Student: Which surface of the target does this nanobody cover?

Tutor: It covers strands and neighbouring loops on a large polyvalent protein associated domain-containing protein from Bacteroidota. All structures and binding effects here are computed, not measured.

Student: The target reads: MKIRIKGNSVRFRLTKTEVEELCSKGAIEEVTHFKNKPFAYAVKRTTKEGIHATFEQDAITLHVDERLLDGWNHNDKVGFDHAEKIDSETTLSILLEKDFVCLDERLEDQSDNYPNPKMESQY

The starting nanobody reads: QVQLVESGGGLVQAGDSLRLSCAASGRTFSIYEMGWFRQAPGKERERVASINSYDGSTDYADSVKGRFTISRDNAKRTLYLQMNTLKPEDTAVYYCAALDLTGKTYWGQGTQVTVSS

Computed backbone of the complex, before any changes:
């Protein structure tokens, strides 16, 4: 599972197995261990409408409406975005997406990534 | 709906440069990724380059890497493909494509690029 934080935005990318685990079990979590304490990032199913993010106890959690996740492990939907208003001047941009295979060479295992979308194959 | 219109194709000589443009209109705010595809006669359509709408990351086919550059102008809703050091094997119809978050793909009508030796 990949997380990207850039400015006031958070982006979660899930592999095929991670999307399956989220849809079937309602949660997926990854932990990065630092010397002083762990840092966690997770996606969790919720009954609340929409998508929202929390940062509590050294964990970033994306809370996703169960209705958005229904069948996501079996459909062509790429992902979900939301602009969450934090206050009158601040908006958090949220993106949850499938992790697609890229053409660039990398030192990461992409065998569990989604195939690149075939833009022509759908229409 | 999203509409895509390509322009800038033509006949050029090997070693020349050419810049393709793609004007996007309609409901463009849900676009996840845009890209250029090409199809030569008797061949399958292939991905040439793509750019992510959320982080601006780019991806290139090995055959064009280092010669082609994808970019966009969000204010003009325009996608570009700068093609340098063109080769006869780059001869194809070039298509602009857009993928939205629902997984739907939109295609332009294509523009012909012909590279003579």
């Amino acid at each position: 599972m990949k997380i990207r934080i850039k400015g006031n935005s958070v982006r979660f990318r899930l592999t095929k197995t991670e999307v399956e685990e989220l849809c079937s079990k309602g949660a997926i979590e990854e932990v990065t261990h630092f010397k002083n304490k762990p840092f966690a990032y997770a996606v969790k199913r919720t009954t609340k409408e929409g998508i929202h993010a929390t940062f509590e106890q050294d964990a970033i959690t994306l809370h996703v409406d169960e209705r958005l996740l229904d069948g996501w492990n079996h459909n062509d939907k790429v992902g979900f975005d939301h602009a969450e208003k934090i206050d009158s001047e601040t908006t958090l941009s949220i993106l949850l997406e499938k992790d697609f295979v890229c053409l660039d060479e990398r030192l990461e295992d992409q065998s569990d990534n989604y195939p690149n979308p075939k833009m022509e194959s759908q229409y | 709906q999203v509409q895509l219109v390509e322009s800038g194709g033509g006949l050029v000589q090997a070693g020349d440069s050419l810049r393709l443009s793609c004007a996007a209109s309609g409901r463009t705010f849900s676009i996840y990724e845009m890209g250029w595809f090409r199809q030569a006669p008797g061949k399958e359509r292939e991905r040439v380059a793509s750019i992510n709408s959320y982080d601006g990351s780019t991806d290139y086919a090995d055959s064009v890497k280092g010669r082609f550059t994808i970019s966009r102008d969000n204010a003009k809703r325009t996608l570009y493909l700068q093609m340098n050091t063109l080769k006869p094997e780059d001869t194809a119809v070039y298509y602009c494509a857009a993928l939205d978050l629902t997984g739907k793909t939109y295609w332009g009508q294509g523009t012909q690029v012909t590279v003579s030796s």

How do we compare designs?

Tutor: Each makes replacements in the parent, the best nanobody so far. Numbering is sequential along each chain, not an antibody scheme.

Student: What does N52→R in CDR2 do?

Tutor: The modelled interaction gets much weaker. N52 only grazes target R11, and with arginine the nanobody has no reliable placement. A long, positive side chain may crowd or repel R11.

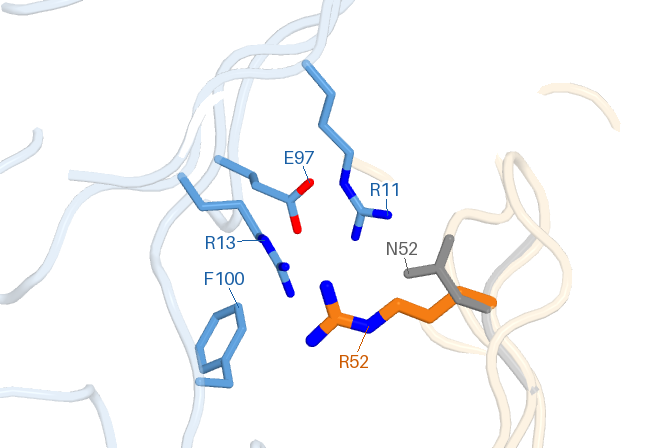
N52→R overlaid on the parent's pose near target R11 and R13, with the old side chain gray, the new orange and target residues blue. Dashes in these pictures mark polar contacts in a single prediction; only those that persist from model to model count as bonds in the text.

Student: And Y54→F with L101→F?

Tutor: The pair is predicted to be strongly deleterious. In the parent, Y54 of CDR2 hydrogen-bonds to target D81 and touches L95, while L101 of CDR3 rests against target V78, G79 and D81. The new pose is too uncertain to apportion blame.

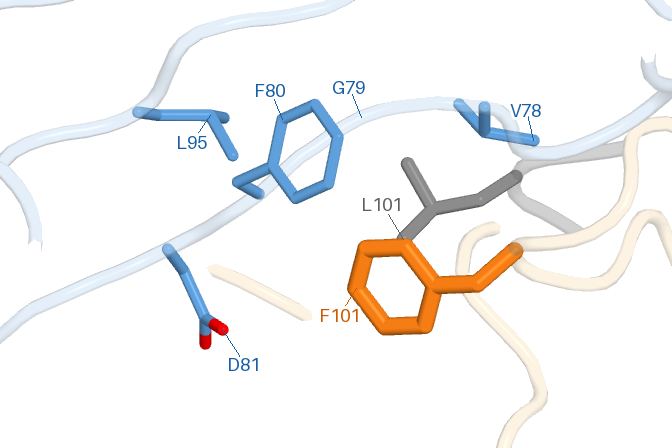
L101→F beside target V78, G79 and D81.

Student: What about L101→F alone?

Tutor: That suffices to make the modelled interaction far weaker, with no dependable pose. L101 makes a backbone-to-backbone hydrogen bond with target V78, and a bulky ring may not fit while that bond holds.

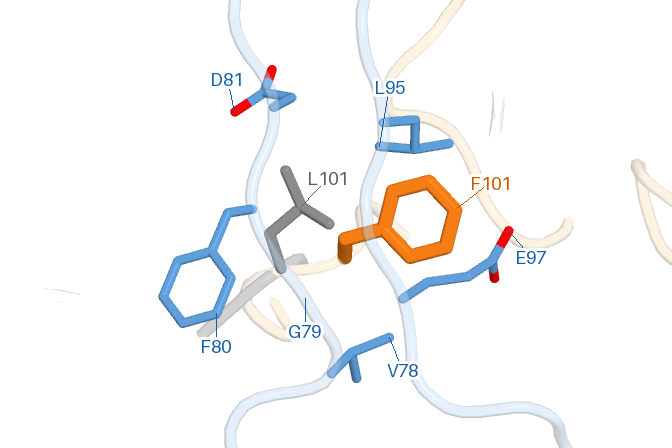
L101→F with target V78, D81, L95 and E97.

Student: How does D55→E in CDR2 fare?

Tutor: It is predicted to be highly deleterious. D55 forms salt bridges with target R4 and R11. Glutamate keeps the charge yet gives no convincing pose, suggesting that reach matters here.

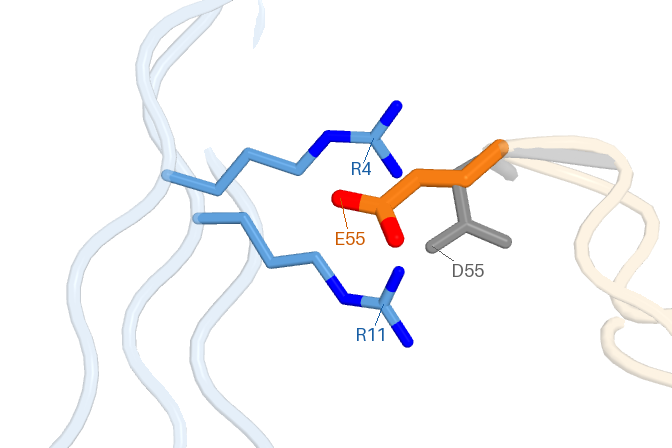
D55→E overlaid on the parent's pose beside target R4 and R11.

Student: And G103→L in CDR3?

Tutor: The modelled interaction weakens sharply. G103 brushes target D76, K77 and V78; leucine's contacts are uncertain. The loop may need glycine's small size or backbone freedom.

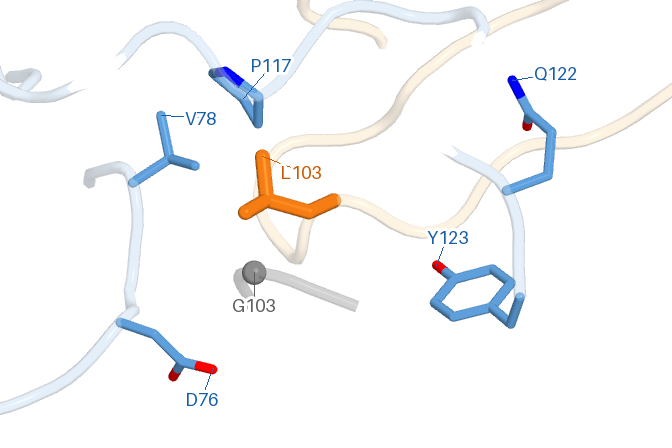
G103→L near target D76, V78 and P117.

Student: What about S50→I, Y54→F and D59→E, all in CDR2?

Tutor: The modelled interaction gets stronger, and this design becomes the parent. S50 has no stable contact, whereas I50 leans on target L103. F54 gives up tyrosine's hydrogen bond to target D81 and nestles against S9, V10, R11, S93, I94 and L95, plausibly because no hydroxyl needs a partner. E59 still touches target C102 and L103 but loses a hydrogen bond to the D104 backbone. Nearby, nanobody D55 gains a backbone hydrogen bond to target K6, and nanobody S57 bonds to target R11. No single replacement can claim the gain.

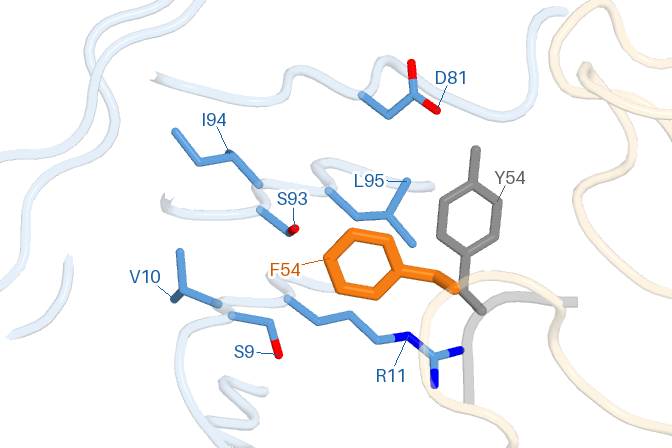
Y54→F among target S9, R11, D81 and L95.

Student: What follows from E59→Q, A97→P and L101→I?

Tutor: A much weaker modelled interaction, with no trustworthy pose. Glutamine removes a charge beside target D104, proline constrains CDR3 where alanine touches target K118, and isoleucine branches close to the backbone bond with target V78. Any could contribute.

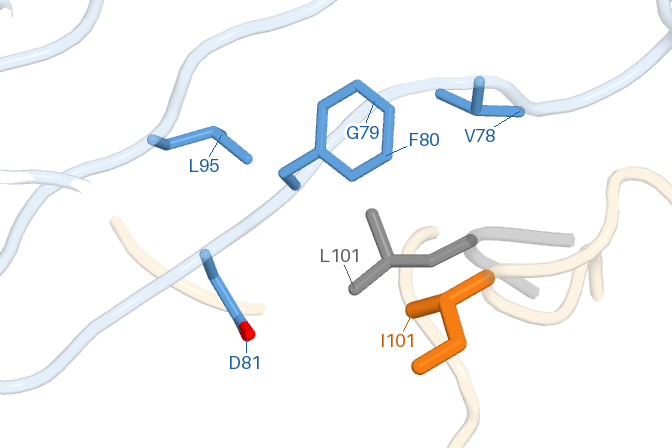
L101→I overlaid on the parent's pose near target V78, G79 and D81.

Student: And F29→T in CDR1?

Tutor: It is predicted to be beneficial and joins the parent. Neither residue touches the target consistently, so contacts do not explain the gain.

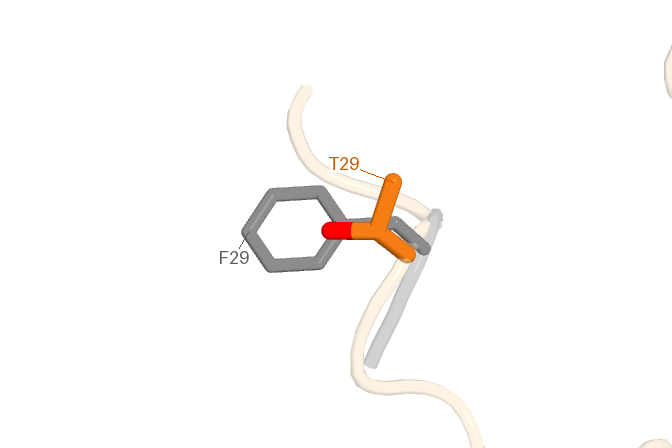
F29→T, with no target residue close enough to draw.

Student: How about F54→N with T105→K?

Tutor: Together they are predicted to be very deleterious, leaving the placement unresolved. Asparagine lacks the ring's broad surface against the strands. T105 in CDR3 touches target K118, so lysine there may add repulsion.

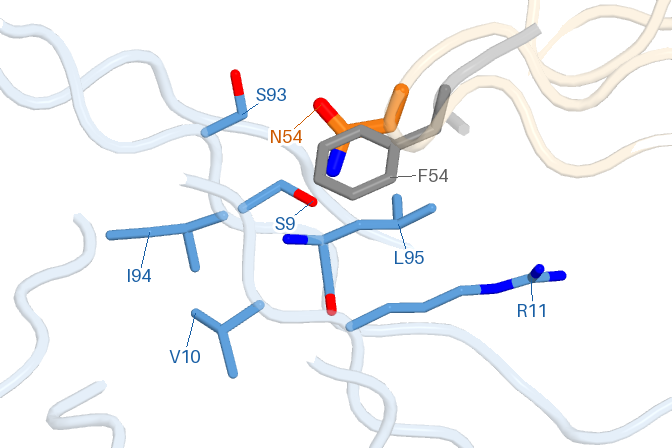
F54→N beside target S9, R11 and L95.

Student: And E33→L with F54→I?

Tutor: The modelled interaction becomes far weaker, and no clear pose emerges. Leucine cannot keep the salt bridge from E33 in CDR1 to target K118, and isoleucine may fill the flat ring's place poorly. These effects cannot be separated.

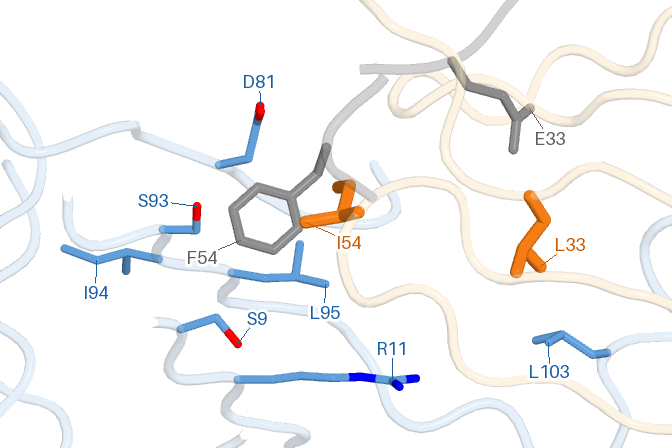
F54→I and E33→L with target R11, L95 and L103.

Student: What do S30→G and S57→E do?

Tutor: They make the modelled interaction stronger, and both pass into the parent. Position 30 in CDR1 has no lasting contact either way. S57 in CDR2 hydrogen-bonds to target R11, whereas E57 forms salt bridges with R11 and R13 and lies against R4. Nanobody N52 now presses on R11 too, while framework R47 loses contact with target M119. An acid among arginines is a plausible explanation, though no design isolates it.

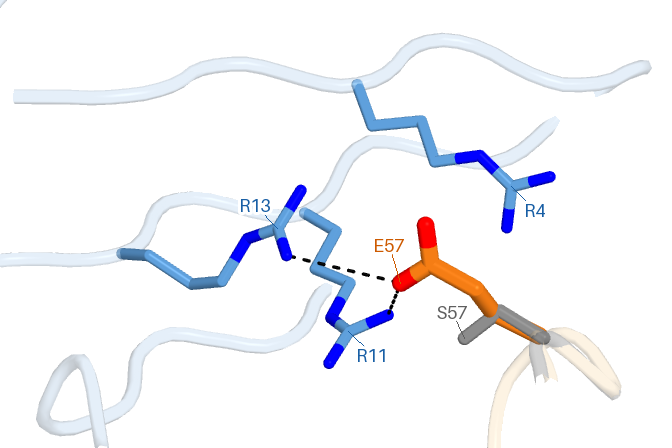
S57→E facing target R4, R11 and R13.

Student: What about F54→L, L101→N and T102→L?

Tutor: That combination is predicted to be severely deleterious, without a credible pose. It removes the ring from the strands, puts a polar amide where leucine meets target G79 and D81, and enlarges a CDR3 residue skimming target D76, K77 and V78. Poorer packing is one possible cause.

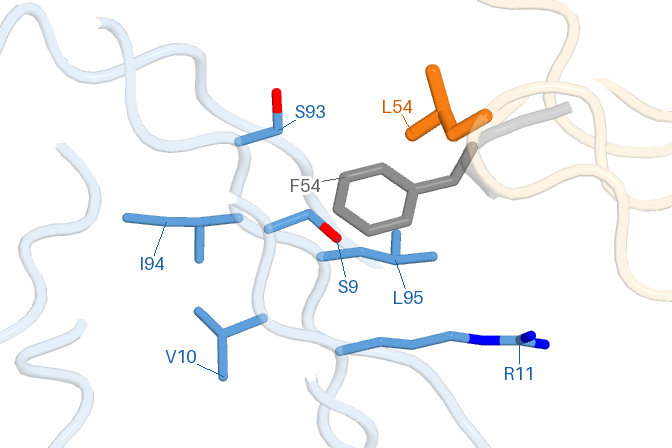
F54→L overlaid on the parent's pose near target S9, R11 and L95.

Student: And L99→V in CDR3?

Tutor: The modelled interaction gets much weaker. Leucine reaches target V78 and P117; the shorter valine touches K118 instead. Nanobody Y32 also loses its hydrogen bond to target E97 and its packing against E97 and F100, so L99 may support that whole patch.

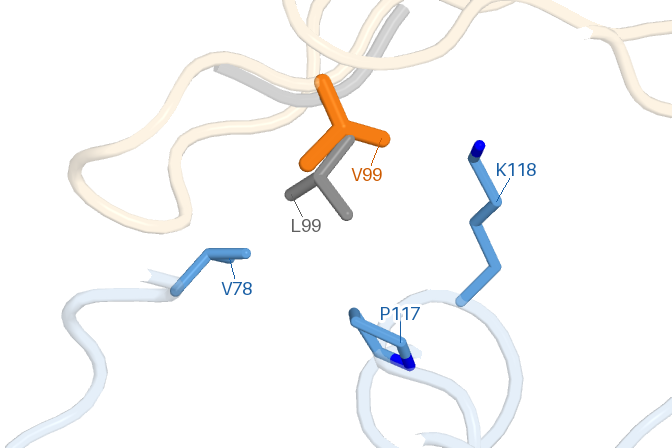
L99→V near target V78, P117 and K118.

Student: What happens with F54→L, D55→I and T105→F?

Tutor: The trio is predicted to be strongly deleterious, and where the nanobody sits becomes unclear. Isoleucine cannot form aspartate's salt bridges with target R4 and R11, leucine offers the strands less surface than phenylalanine, and a large ring replaces a threonine that only brushes target K118. The lost charge pairing may matter, but its share is unknown.

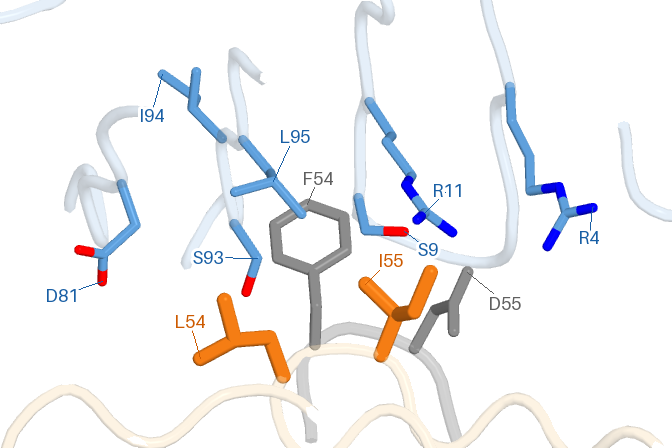
F54→L and D55→I beside target R4, S9, R11 and L95.

Student: How does T102→D compare?

Tutor: It is predicted to be about neutral, so the parent stays. Aspartate turns a glancing contact into a salt bridge with target K77. The cost of shedding water may offset the attraction.

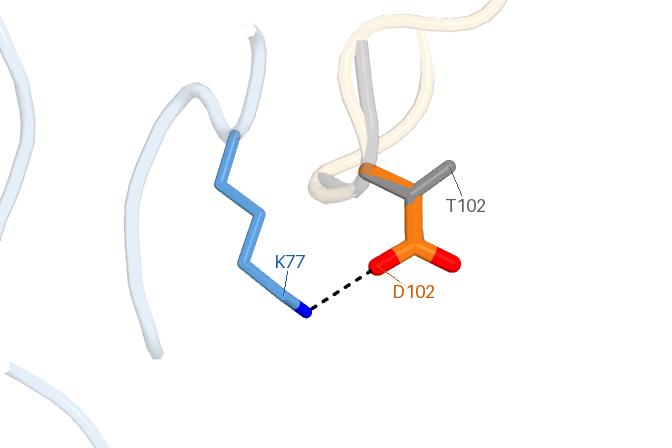
T102→D beside target K77.

Student: And F54→W with T102→V?

Tutor: The modelled interaction weakens greatly. Tryptophan meets the same target residues as phenylalanine, and valine stays as peripheral as threonine. Nanobody E57 gains a salt bridge with target R4, but nanobody N52 loses its packing against target R11, and nanobody D55 its backbone bond to target K6. The larger ring may shift CDR2, though valine could also contribute.

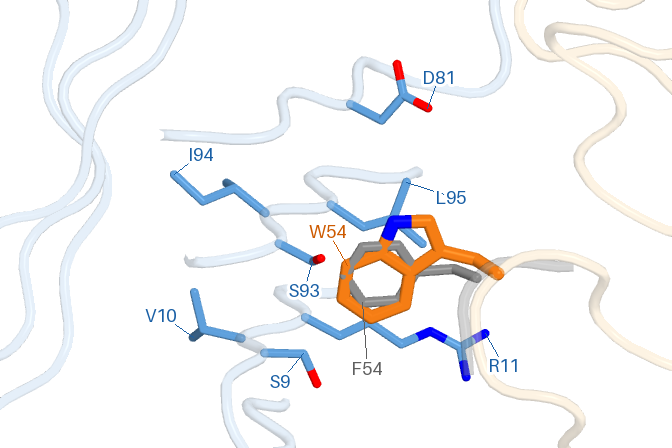
F54→W among target S9, R11, S93 and L95.

Student: Which design is best overall?

Tutor: The one carrying F29→T, S30→G, S50→I, Y54→F, S57→E and D59→E. Its modelled interaction is far stronger than the starting design's, with moderate confidence in the interface. It reads: QVQLVESGGGLVQAGDSLRLSCAASGRTTGIYEMGWFRQAPGKERERVAIINSFDGETEYADSVKGRFTISRDNAKRTLYLQMNTLKPEDTAVYYCAALDLTGKTYWGQGTQVTVSS

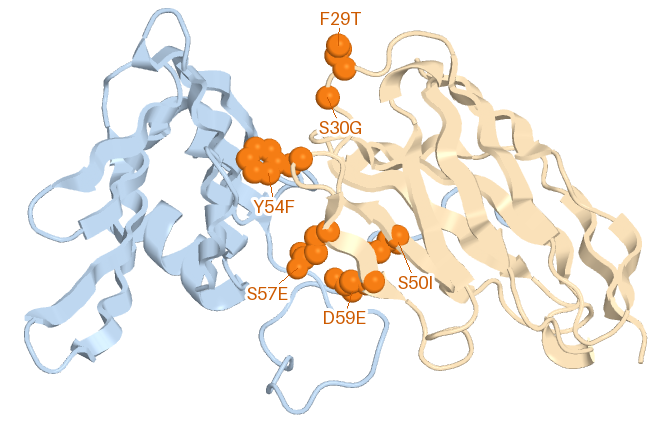
The final complex, with the target pale blue, the nanobody pale orange and side chains that differ from the start as orange spheres.

Student: What does this target want from a binder?

Tutor: The predictions favor acids facing target R4, R11 and R13: a short aspartate at nanobody position 55 and probably glutamate at 57. They favor phenylalanine at 54 against the strands, with I50 and E59 against target L103, although these are supported only as a group. Nanobody L99, L101 and Y32 carry the patch around target V78, through leucine packing, a backbone hydrogen bond and tyrosine's bond to target E97.

The predictions disfavor arginine at 52, glutamate at 55, valine at 99, phenylalanine at 101 and leucine at 103. Every design replacing F54 also fares much worse, though always with other replacements alongside. Side-chain fit appears to matter as well as charge, and an extra salt bridge at the rim need not improve predicted binding.